The surface covered by this binder was a run of β-strands and an adjoining loop on lipid A deacylase from Pseudoxanthomonas, rich in aromatic and aliphatic side chains with a few polar ones among them. A 64-residue minibinder lay against it with two helices. All structures and binding effects described here were computed, not measured.

Target sequence: MPAGHPLPTHASSLFLFSRAAPRWLLGALLAIACTPAVAAEPRTAWYVQGGVAEDAQSLTVGASRDWRWEKQYRYGHVSGQWQGEVGRWHSDSENSTQLGVTPALRWRPNGWSEGWFVEGGIGVNVIFPKYDTRKKEFSTTFNFGDHIALGKRFGNDDQHEWSLRFQHFSNARIKRPNPGENFLQFRYTHRL

Starting binder: DDDDDDVVDLFFDAFFEALAEDLGLNGDEKPFLKFILKKSKKNFKTPLKFLKKFLKKFGFKKFF

Co-folded model of the target and the binder:
Amino acid sequence: MPAGHPLPTHASSLFLFSRAAPRWLLGALLAIACTPAVAAEPRTAWYVQGGVAEDAQSLTVGASRDWRWEKQYRYGHVSGQWQGEVGRWHSDSENSTQLGVTPALRWRPNGWSEGWFVEGGIGVNVIFPKYDTRKKEFSTTFNFGDHIALGKRFGNDDQHEWSLRFQHFSNARIKRPNPGENFLQFRYTHRL
Amino acid sequence: DDDDDDVVDLFFDAFFEALAEDLGLNGDEKPFLKFILKKSKKNFKTPLKFLKKFLKKFGFKKFF
């Protein structure tokens, strides 16, 4: 059986167990060894998210795409993704639209139950018109959005996620005033 | 500051490495990314403290 055609280089590594094994068994072992490679393709997802701040609420929809980059560290596995979103912020004074792009890292600590992750990200956002409430007014439409989240991936083929998120928006003192805003958010993500 | 500074430094180092690699940045482009990330660094402490409090409250203290 020419088991090398679909997996020429990887198949060579498996021959280290070479004995007089049936050719169909070698083919099955190659297919099993390649299953994780299919799962390594970057996945896309969509998400919906609601959030609250002191004098505002938000509703956000977005999409994400996993990076090909991942790395095993001593304390856990780390991966990353791009997130792109559109949000509507409802304040007590003026409503605003938020557009954001956020690169994020996910950390799955060694020893945690399957599916749990911590995520952190540093995003760039345009919020227009400038965010305004009774108590504060942003001086810029551009703002960073820094977040940390705790979440869990579940379901068949890890197709669902929820996360509890805390996100801080500020312009990093590019212009004053810079009062910032903090949102506590809940996100549901569906992975395709 | 305290142990939070060490955790923030670790996160930013990993974040910089991963993002620079994913974007394919070269040596001339990397200092600009580091500058941008540095401006976010102190702001990141607020969500970090929230996460730590949440994890302790819900019994995840072995991860601290």

The first step, L19I, gave a predicted interface that was likely worse than the starting design's. The binder's Leu19, in helix 1, had rested against the target's Trp67, Trp82 and Pro103, and the variant could not be placed reliably. Isoleucine is equally hydrophobic but branches closer to the backbone, so shape may have mattered here.

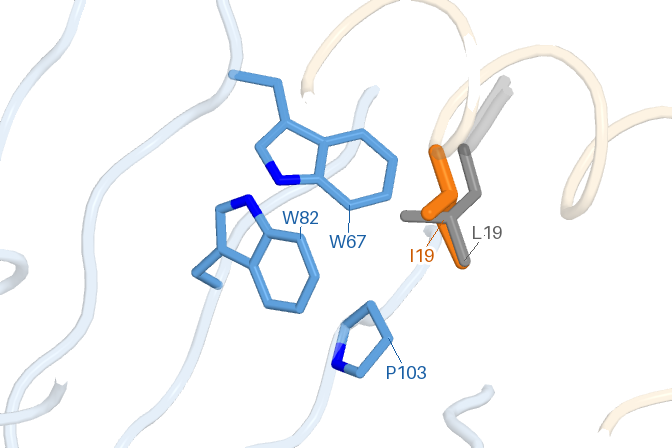
L19I beside the target's Trp67, Trp82 and Pro103, with the old side chain in gray, the new one in orange and target residues in blue. Dashes in these pictures mark polar contacts in a single prediction; some don't hold up in repeat predictions, and the text doesn't count them.

For F11L, the computed result was weaker binding. The binder's Phe11, also in helix 1, had covered the target's Leu105, Gly120 and Ile122, but with leucine the binding position became uncertain. Glycine leaves a hollow on a strand's surface, which a broad ring probably filled better.

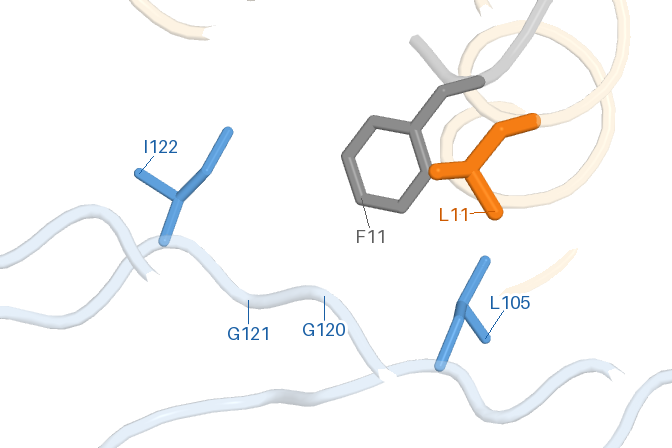
F11L with the target's Leu105, Gly120, Gly121 and Ile122.

L19I+L23A+F50D was a predicted setback. The binder's Leu23 had touched the target's Trp82, while its Phe50, in helix 2, had lain on the target's Phe166 and Leu184. No dependable complex emerged. Shrinking one hydrophobic side chain and charging another could both hurt, but L19I alone had already had this effect.

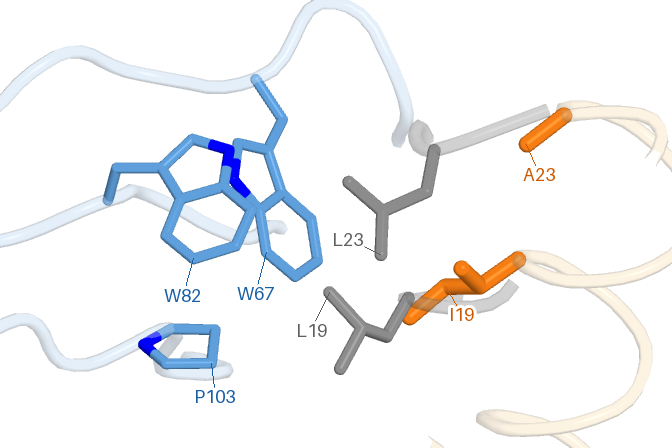
L19I and L23A, laid onto the earlier design's pose, with the target's Trp67, Trp82 and Pro103.

In the modelled complex, L19M+F44H+F50Y bound less favorably than the best design so far. Besides altering binder positions 19 and 50, it put a more polar ring in place of Phe44, which had contacted the target's Gly120 and Ile148. The variant's placement was uncertain, and no single mutation could be blamed.

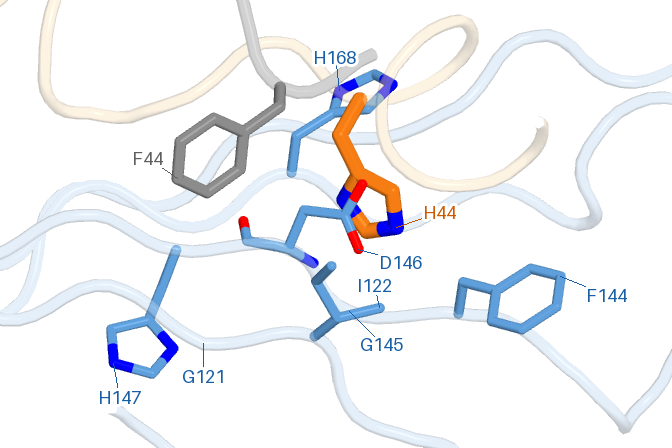
F44H, laid onto the earlier design's pose, with the target's Gly121, Ile122, Phe144 to His147, and His168.

The predicted interface for S40F+F50D+F63L was likely worse too, with no trustworthy arrangement of the chains. In the binder, Ser40 of helix 2 had only grazed the target's Ile122, Phe144 and Asp146, and the loop residue Phe63 had met the target's Trp112. A carboxylate at binder position 50, facing hydrophobic residues, was a plausible but unproven cause.

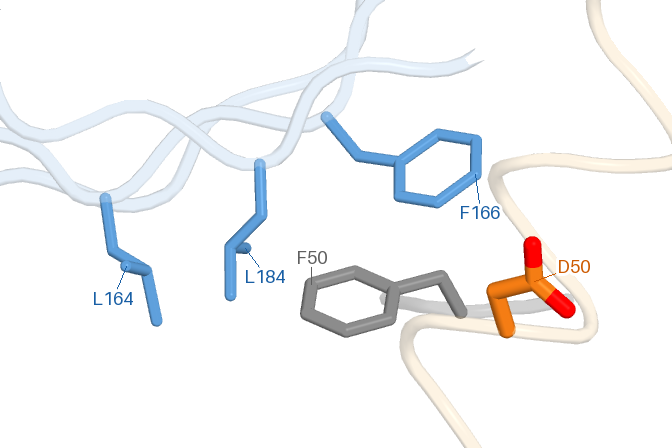
F50D, laid onto the earlier design's pose, with the target's Leu164, Phe166 and Leu184.

K62N left computed binding about the same. Neither lysine nor asparagine at this binder loop position touched the target consistently, which probably explained the indifference, although the binder's Phe54 did lose contact with the target's Leu150.

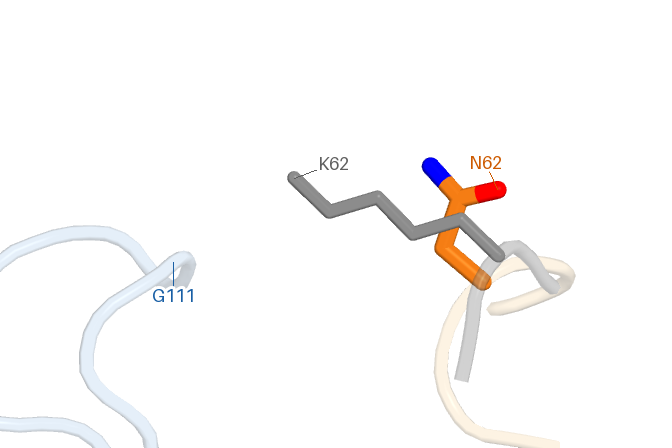
K62N near the target's Gly111.

K39F was predicted to be a neutral change. The binder's Lys39, in helix 2, had brushed the target's Ala172, and phenylalanine settled against it. A lone methyl group presumably offered the ring too little surface to matter.

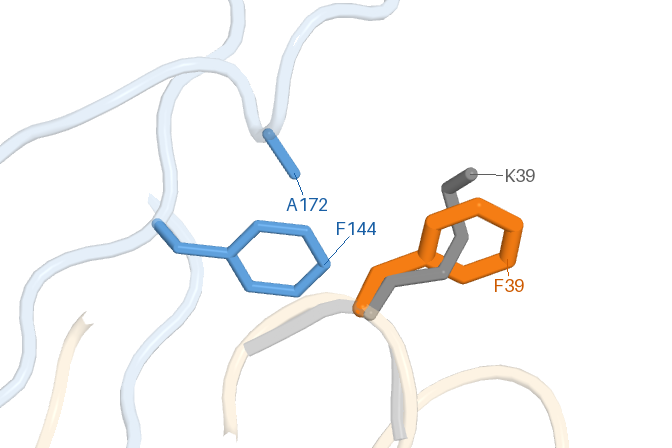
K39F, with the old binder laid onto the new pose, near the target's Phe144 and Ala172.

Modelled with the target, L19I+E21R+P47A bound less favorably and had no well-defined position. The binder's Glu21, in helix 1, had hydrogen-bonded to the target's Trp69, and its Pro47, in helix 2, had sat on the target's His147, Ile148 and Phe166. With L19I present, the step said little about the charge reversal or the alanine. The starting design remained the best so far.

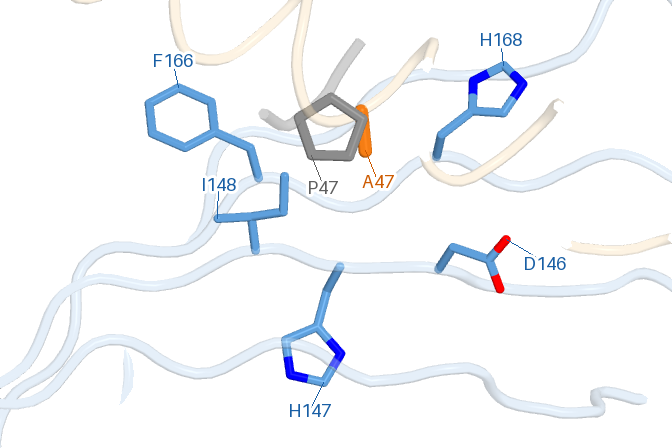
P47A with the target's Asp146, His147, Ile148, Phe166 and His168.

D22E gave a far better predicted interface and was carried forward. The binder's Asp22, in helix 1, had leaned on the target's Trp67 and hydrogen-bonded to its Trp82. Glutamate packed against both rings without that bond, while the binder's Phe15 lost contact with the target's Ala104. The extra methylene may have helped, and glutamate generally suits a helix better than aspartate, but the contacts did not explain so large a gain.

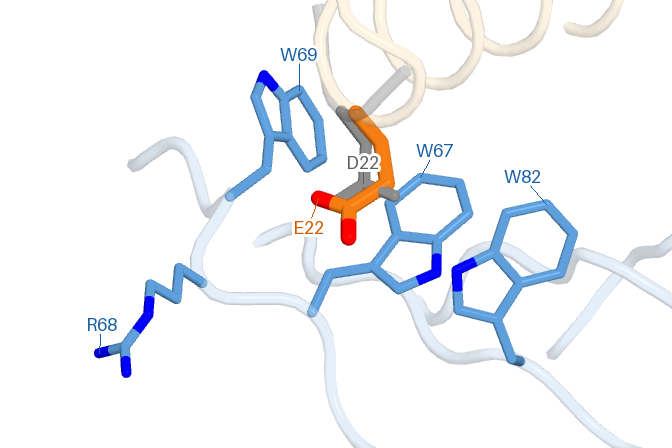
D22E with the target's Trp67, Arg68, Trp69 and Trp82.

Computed binding tightened with F15M, which was also kept. In helix 1, methionine retained phenylalanine's contacts with the target's Pro103, Leu105 and Ile122 and recovered Ala104. Elsewhere, the binder's Glu17 formed a salt bridge with the target's Lys71, and its Ala18 met the target's Trp67. The binder's Glu22 left the target's Trp82 and hydrogen-bonded to the backbone of the target's Arg68. A flexible side chain may have let the helix seat more comfortably.

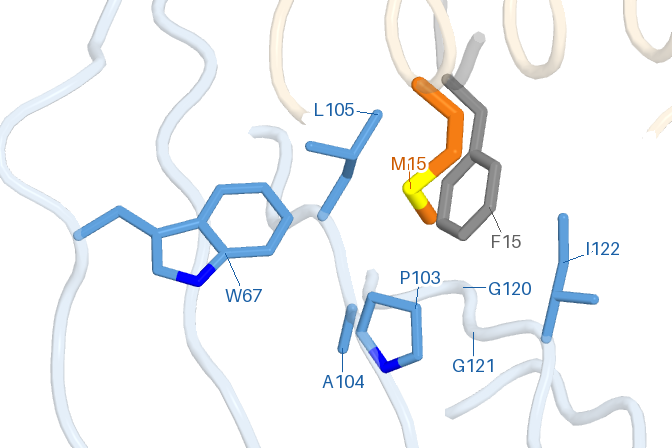
F15M with the target's Trp67, Pro103, Ala104, Leu105, Gly120, Gly121 and Ile122.

E22F was a large predicted setback. The binder's Glu22 had by now been hydrogen-bonding to the target's backbone at both Arg68 and Trp69. Phenylalanine lay against the target's Trp67 and Trp82 but could make neither bond, and the binder's Leu23 lost its hold on that same Trp82. Despite the surrounding tryptophans, the position seemed to favor a flexible chain with a polar tip.

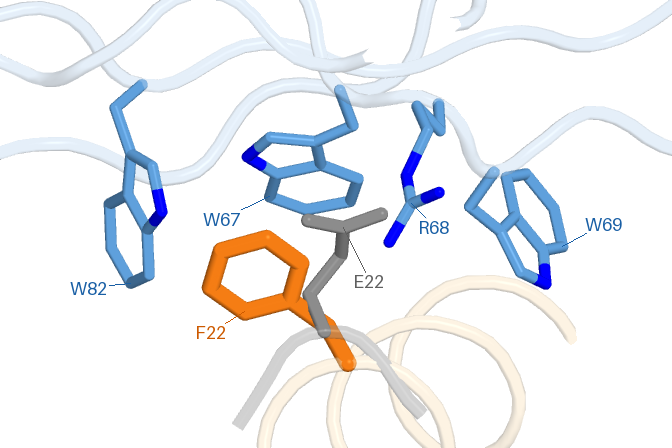
E22F with the target's Trp67, Arg68, Trp69 and Trp82.

In the model, T46V bound about as favorably as the best design so far and was not adopted. Threonine and valine have nearly the same shape, and at this helix 2 position both rested on the target's His168, suggesting that the hydroxyl contributed little.

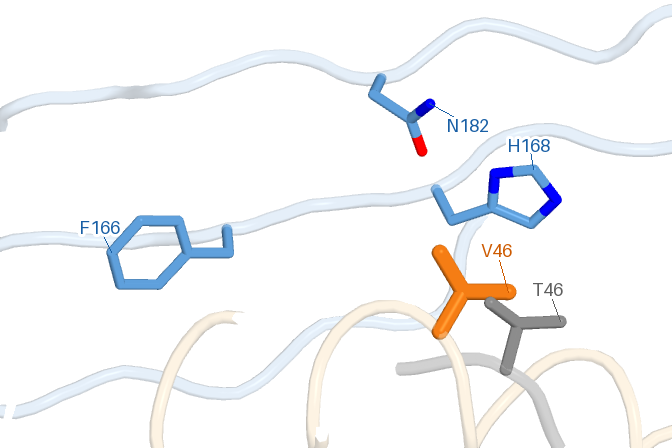
T46V with the target's Phe166, His168 and Asn182.

The predicted interface for F50N was far worse. Where the binder's Phe50 had covered the target's Phe166 and Leu184, asparagine found no stable partner. Further along helix 2, the binder's Ser40 slipped off the target's Phe144, and its Phe44 lost both its contact with the target's Gly120 and a backbone hydrogen bond to the target's Asp146. This single mutation suggested that a large ring at position 50 anchored the helix.

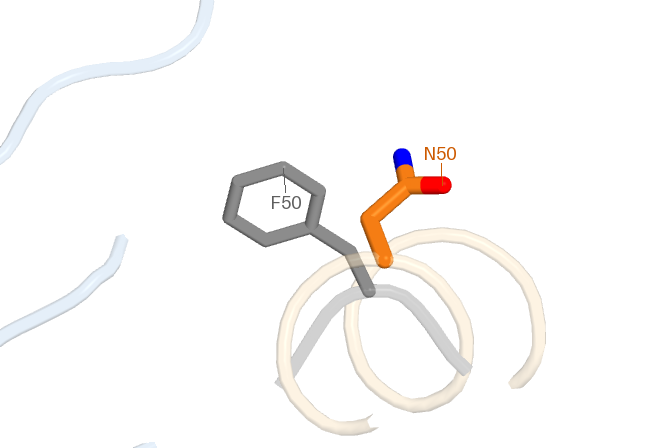
F50N, with the old binder laid onto the new pose and no target residue close enough to be drawn.

P47N+F50Y+F63L left computed binding roughly unaltered and was set aside. The binder's Asn47 gave up proline's packing on the target's His147, Ile148 and Phe166, instead touching His168 and hydrogen-bonding to the backbone of Asp146. The binder's Tyr50 kept the target's Phe166 and exchanged Leu184 for His168, while its Leu63 let go of the target's Trp112. Gains and losses may have cancelled, but tyrosine was tolerated in this combination.

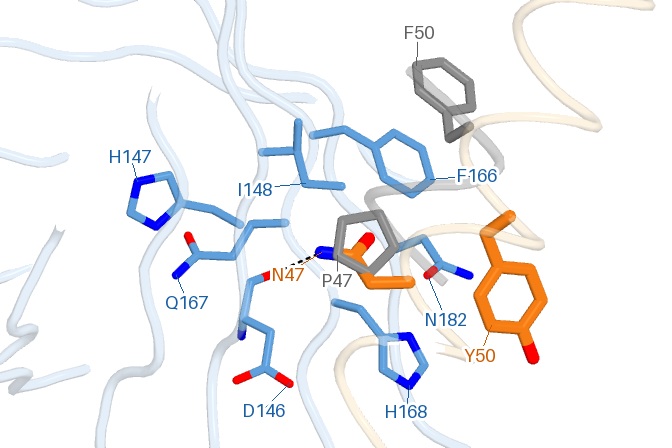
P47N and F50Y with the target's Asp146, His147, Ile148, Phe166, Gln167, His168 and Asn182.

A14I+S40F+P47L was a predicted improvement and was kept. In helix 1, the binder's Ile14 packed against the target's Trp69, Tyr73 and Leu105, which alanine had scarcely reached. The binder's Phe40 spread across the target's Ile122, Gly123, Val124 and Phe144, where serine had met only Phe144. The binder's Leu47 retained proline's partners and added the target's Gln167 and His168. All three larger side chains plausibly filled spare room, though none could be credited separately. S40F had also appeared in a poorer variant alongside F50D, a reminder that one mutation can mask another.

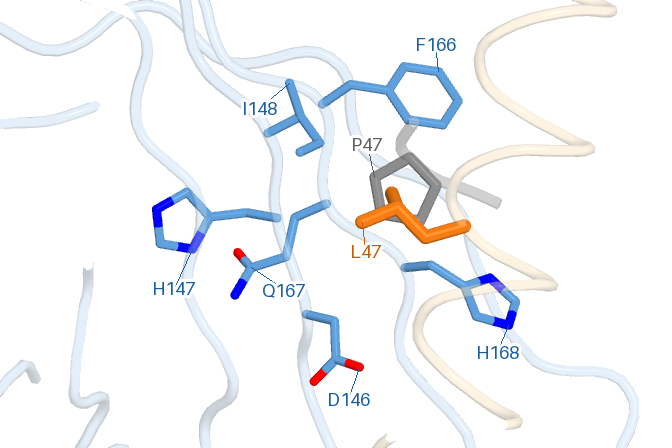
P47L with the target's Asp146, His147, Ile148, Phe166, Gln167 and His168.

The best design overall thus carried A14I+F15M+D22E+S40F+P47L. It had a confidently modelled interface and was predicted to bind far better than the start.

Final binder: DDDDDDVVDLFFDIMFEALAEELGLNGDEKPFLKFILKKFKKNFKTLLKFLKKFLKKFGFKKFF

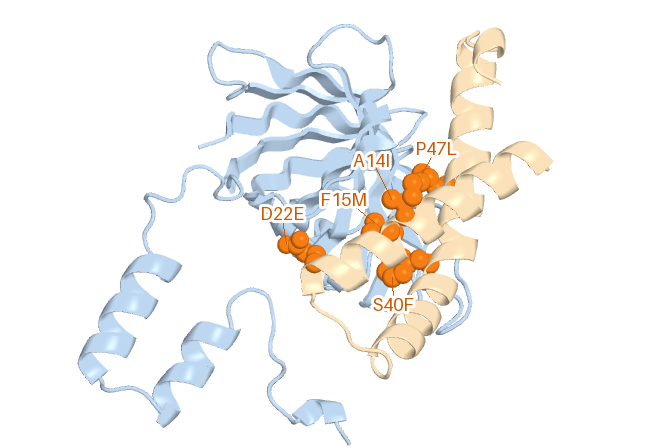
The whole final complex, with the target in pale blue, the binder in pale orange and side chains that differ from the start as orange spheres.

For this target, the predictions favored two helices presenting well-fitted hydrophobic side chains. On binder helix 1, that meant phenylalanine at 11 and flexible methionine at 15 over the target's Leu105 and Ile122, and leucine at 19 against the target's Trp67, Trp82 and Pro103. Glutamate was preferred at binder position 22, where it could reach the backbone of the target's loop.

On binder helix 2, they favored an aromatic ring at 50 over the target's Phe166, with Phe44 retained near the target's Ile122 and Ile148. Larger hydrophobic residues at binder positions 14, 40 and 47 were favored as a set, while the changes tried at 39, 46 and 62 made little difference. The clearest things to avoid in the binder, by these predictions, were a small polar residue at 50, an aromatic ring at 22, isoleucine at 19 and leucine at 11.